User: The target is dihydrofolate reductase from Desulfobotulus: MKAEKGIRVSLVMAQTLDGRTARSSLDPMDWTEAADKAHFSALTRRMGLVIMGSKTFDAMGGPLPGRKNVVFTRFPESRHDMSEGLEFTSDSVDAVLDGLAAEGYREAALIGGSRLNAAFAKAGRIHEIFVTVSPLIFGGGPGLFSENIPMDLLFVDAKPLGASSMLLHYRVRHGV
The starting design is a 78-residue minibinder: SVEEKIKEIAKRFGLDEEELLKAYEEAKKNGFVKPSYMRMVYIDAGATAILGKGDEELEKEFEEALDELEKKIEEEEQ
How does it sit?

Model: Its third helix lies against target helix residues Ala34 to Arg45 and the stretch from Met60 to Arg67. Binder Asn30 and Phe32 reach the target loop around Met82. All structures and outcomes here are computed, and none is measured.

User: What does the binder mutation Tyr37→Asn do?

Model: Tyr37 rests on target Gly61, Gly62 and Pro63, hydrogen bonding to the Pro63 backbone. The mutation is predicted to be very harmful. No reliable pose emerges, perhaps because asparagine cannot cover that surface.

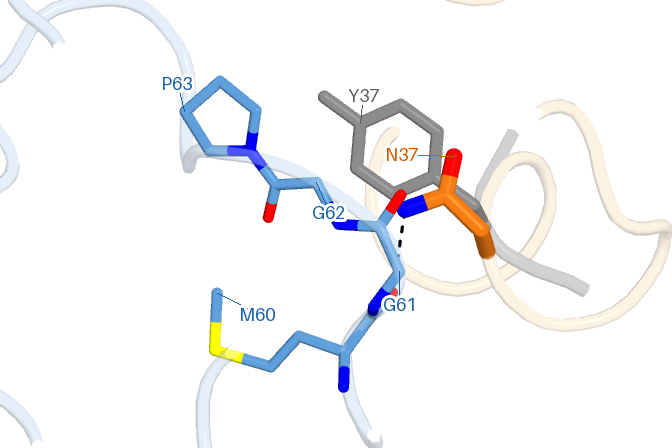
Tyr37→Asn, with the old side chain gray, the new one orange and target Met60 to Pro63 blue. Only one of the repeated predictions is pictured each time, with dashes for its possible hydrogen bonds; the description keeps to bonds found in a majority of the models.

User: And Tyr37→Leu, against the same loop?

Model: The modelled interface deteriorates sharply, leaving the binder's placement uncertain. Hydrophobicity alone apparently cannot replace a flat ring with a hydrogen bond donor.

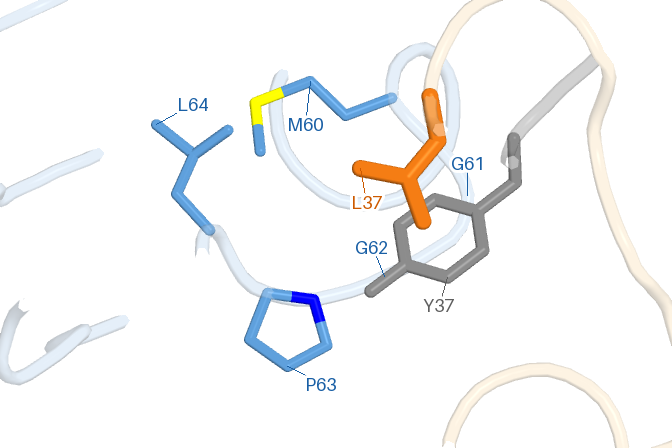
Tyr37→Leu beside target Met60 to Leu64.

User: What about Ala47→Glu?

Model: Ala47 touches target Ala38. This candidate is computed to be unfavorable. Glutamate keeps that contact and reaches target Ser41, but partly burying a charge may cost more than it gains.

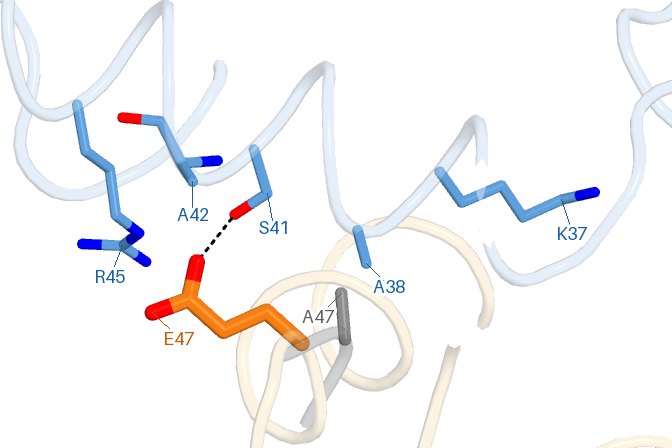
Ala47→Glu near target Ala38, Ser41 and Arg45.

User: Tyr37→Gln together with Ala47→Arg?

Model: These replace the residues on target Gly61 to Pro63 and on Ala38. The pair is predicted to be very harmful. With no dependable pose, this candidate alone cannot show which mutation is responsible.

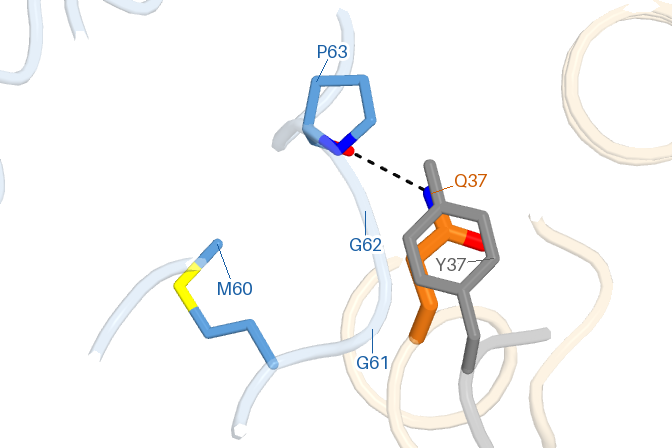
Tyr37→Gln beside target Met60 to Pro63.

User: How about Tyr37→Arg with Ile43→Leu?

Model: Tyr37 covers the target's glycine loop, and Ile43 meets target Lys37. The modelled interface deteriorates. Leucine keeps its contact, while arginine retains the backbone hydrogen bond but stops packing against target Pro63. The missing ring may matter, though neither mutation is isolated.

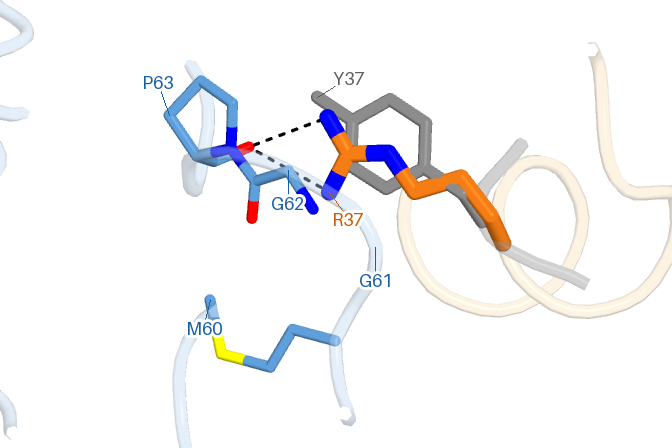
Tyr37→Arg beside target Met60 to Pro63.

User: What if Tyr37→Gln alone replaces the ring on that loop?

Model: It is computed to be unfavorable. The binder shifts, and glutamine bonds to the backbone of target Asp58 instead. The loss is milder than with Ala47→Arg included, suggesting that arginine adds harm in that pair.

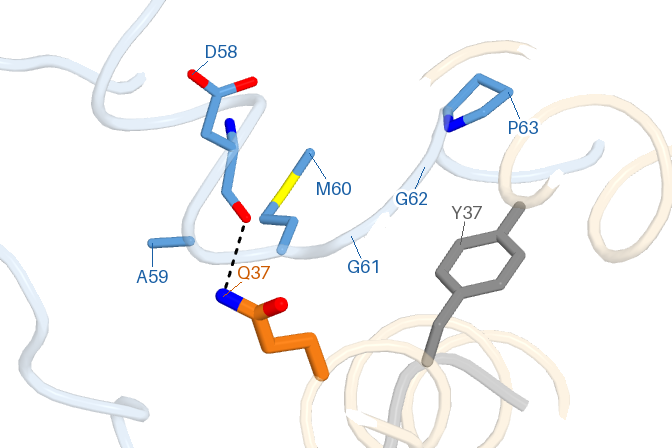
Tyr37→Gln with target Asp58 to Pro63.

User: What happens with Asp44→Trp?

Model: Asp44 hydrogen bonds to target Ser41 and forms salt bridges with Arg45 and Arg67. The mutation is predicted to be very harmful, and no convincing pose remains. A bulky, neutral ring probably cannot satisfy this positively charged site.

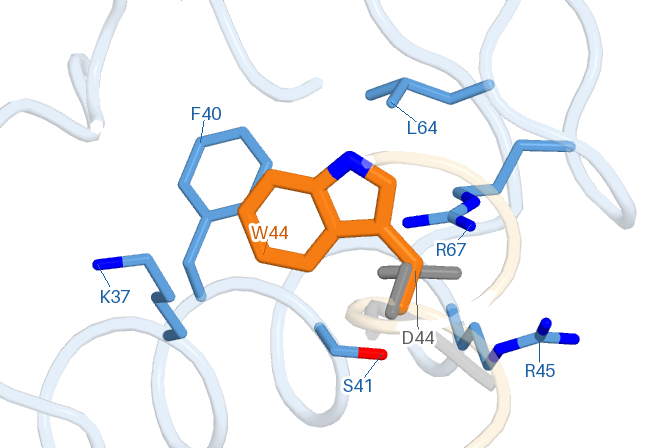
Asp44→Trp among target Ser41, Arg45 and Arg67.

User: And Tyr37→Trp with Gly52→Trp?

Model: Tyr37 lies on the glycine loop, while Gly52 grazes target Ala38. The modelled interface deteriorates. Trp37 keeps the loop packing and bonds to the backbones of target Gly62 and Pro63, while Trp52 finds no lasting partner. These contacts don't explain the loss, though replacing glycine might strain the binder's loop.

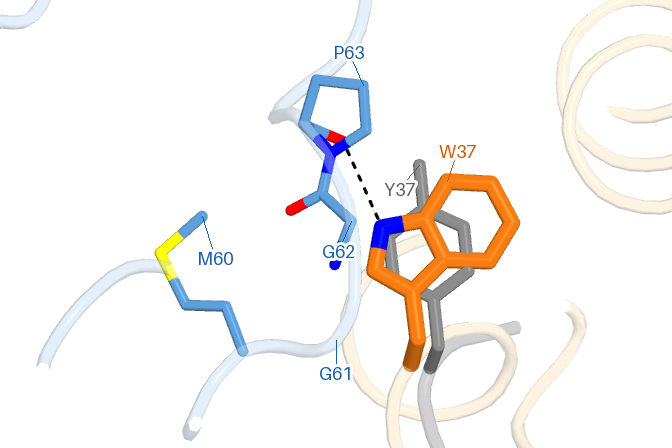
Tyr37→Trp beside target Met60 to Pro63.

User: Glu26→Lys with Leu51→Ile?

Model: Glu26 brushes target Ser83 and Glu84, and Leu51 touches target Ala34. The pair is predicted to be harmless, with no clear gain. Lys26 rests on Ser83 and Ile51 keeps Ala34, while contacts gained and lost elsewhere may cancel. The starting design remains the template.

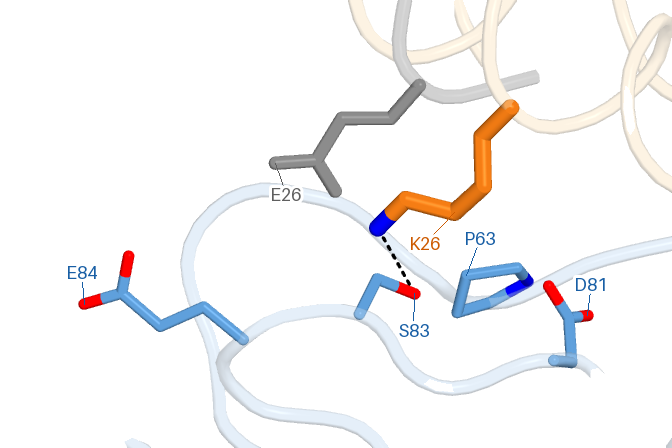
Glu26→Lys near target Asp81, Ser83 and Glu84.

User: What does Lys72→Met do?

Model: Lys72, in the fourth helix, has no stable target contact. The mutation is predicted to be helpful and enters the template. Methionine has none either, although binder Glu19 now meets target Pro65 and binder Tyr37 meets target Met60. Any effect is presumably indirect, perhaps through the binder's fold.

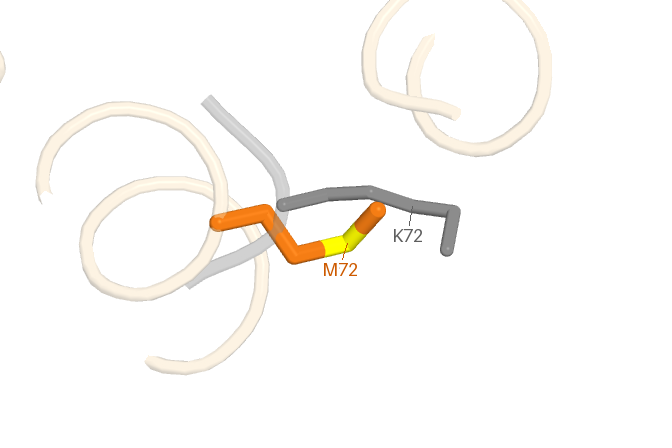
Lys72→Met, with no target residue close enough to draw.

User: Val33→Leu plus Gly52→Ala?

Model: Neither loop residue consistently touches the target in this template. The modelled interface improves, and both mutations carry forward. Leu33 stays off the target, Ala52 skims target Ala34 and Ala38, and binder Phe32 gains target Met82. Steadier binder loops could be the reason, but the credit cannot be divided.

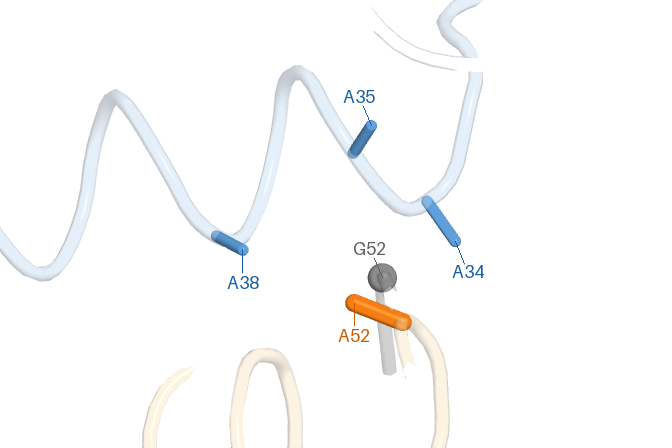
Gly52→Ala near target Ala34, Ala35 and Ala38.

User: How do Phe32→Tyr and Glu77→Asn fare?

Model: Phe32 lies against target Gly62, Pro63 and Met82, while Glu77 has no regular partner there. The pair is computed to be favorable and joins the template. Tyr32 keeps Gly62 and Pro63 and hydrogen bonds to target Ser83. That bond plausibly helps, though Asn77, still outside the interface, may contribute.

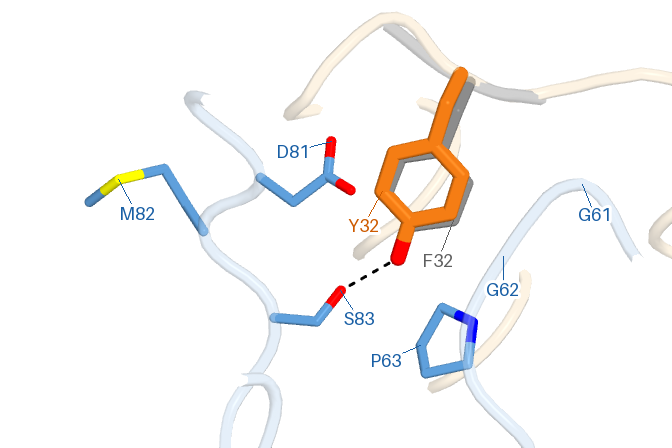
Phe32→Tyr with target Gly62, Pro63, Met82 and Ser83.

User: What about Val41→Phe?

Model: Val41 sits against target Pro65. The modelled interface deteriorates greatly. Phenylalanine still touches Pro65, while binder Ala47 loses target Lys37 and other contacts appear. The contacts don't account for so large a loss, but the ring may be too bulky.

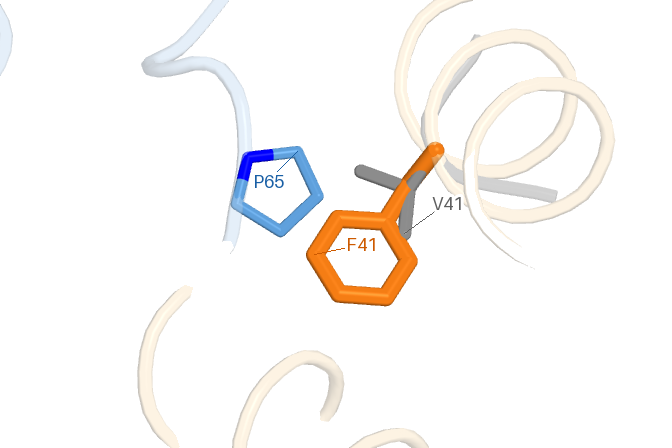
Val41→Phe beside target Pro65.

User: Asn30→Ser with Leu51→Phe?

Model: Asn30 rests on target Met82, and Leu51 now only grazes target Ala34. This candidate is computed to be strongly unfavorable. Phe51 settles against Ala34, but Ser30 hardly reaches the target, and binder Tyr32 loses its bond to Ser83. A looser hold on that target loop may matter, though either mutation could be responsible.

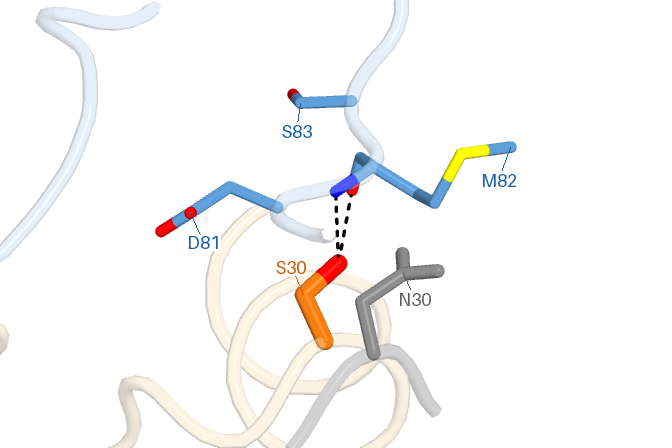
Asn30→Ser near target Asp81, Met82 and Ser83.

User: And Glu19→Leu with Val41→Glu?

Model: Both original residues touch target Pro65, and Glu19 forms a salt bridge with target Arg45. The pair is predicted to be very harmful, with no trustworthy pose. Losing the bridge and placing a charge against proline are both plausible causes.

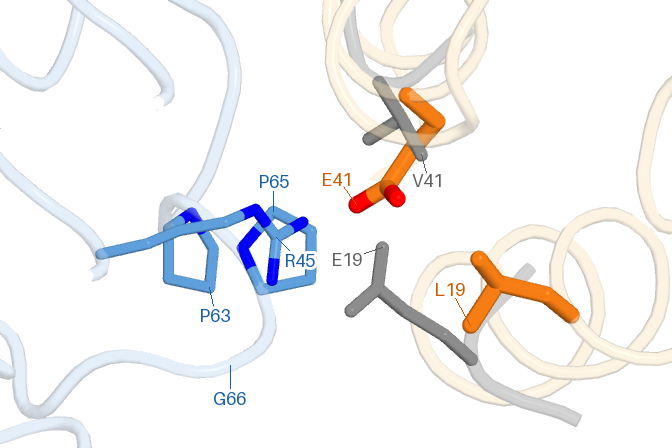
Glu19→Leu and Val41→Glu near target Arg45 and Pro65.

User: Glu26→Arg together with Tyr32→Ile?

Model: Both template residues hydrogen bond to target Ser83. Glu26 also lies near the like-charged target Glu84, and Tyr32 covers target Gly62 and Pro63. The modelled interface deteriorates. Arg26 gains a salt bridge with target Asp81, but Ile32 makes only glancing contact, so the lost ring may outweigh the better charge match.

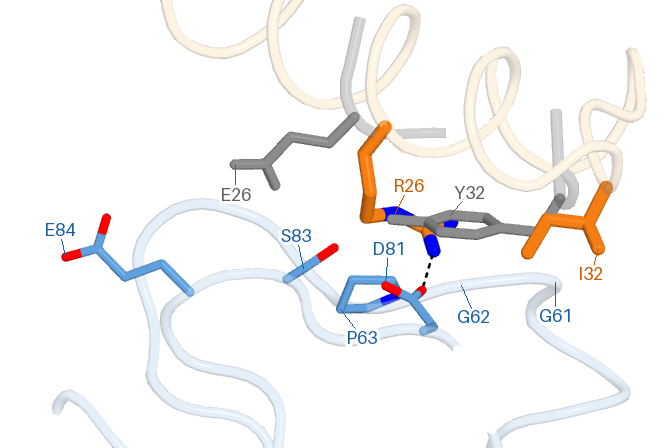
Glu26→Arg and Tyr32→Ile with target Pro63, Asp81, Ser83 and Glu84.

User: What does Asn30→Thr do?

Model: Asn30 leans on target Met82. The mutation is computed to be unfavorable. Threonine only brushes target His80 and Asp81, and binder Tyr32 loses target Gly62, Pro63 and Ser83. Together with the serine candidate, this suggests that Asn30 helps position the neighboring ring.

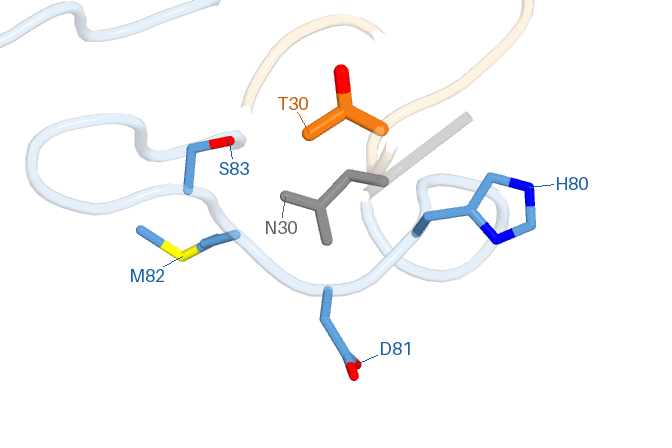
Asn30→Thr beside target His80 to Ser83.

User: Which design comes out best, and what does this target want?

Model: The best carries Val33→Leu, Phe32→Tyr, Gly52→Ala, Lys72→Met and Glu77→Asn. It is computed to be far more favorable than the start, with a confidently modelled interface.
Its sequence is: SVEEKIKEIAKRFGLDEEELLKAYEEAKKNGYLKPSYMRMVYIDAGATAILAKGDEELEKEFEEALDELEKMIEEENQ

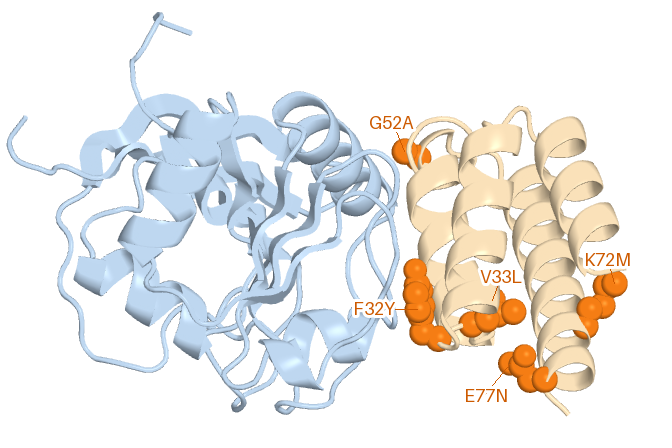
The final complex, with the target pale blue, the binder pale orange and side chains that differ from the start as orange spheres.

The predictions favor tyrosines at binder positions 32 and 37, laying rings over target Gly62 and Pro63 while hydrogen bonding to Ser83 and the Pro63 backbone, respectively. They also favor acidic residues facing the target's arginines: Asp44 pairs with Arg45 and Arg67, and Glu19 with Arg45.

Around these, the modelled binder places Met40 on target Met60 and Leu64, Ile43 on target Lys37, Asn30 on target Met82, and Lys22 opposite target Glu84. Compact, nonpolar Val41 and Ala47 fare better than the larger replacements tried, and positions outside the interface, such as 72, can help indirectly.

The predictions argue against replacing Tyr37 or Asn30, trading Asp44's charge for bulk, or putting large or charged side chains at binder positions 41 and 47.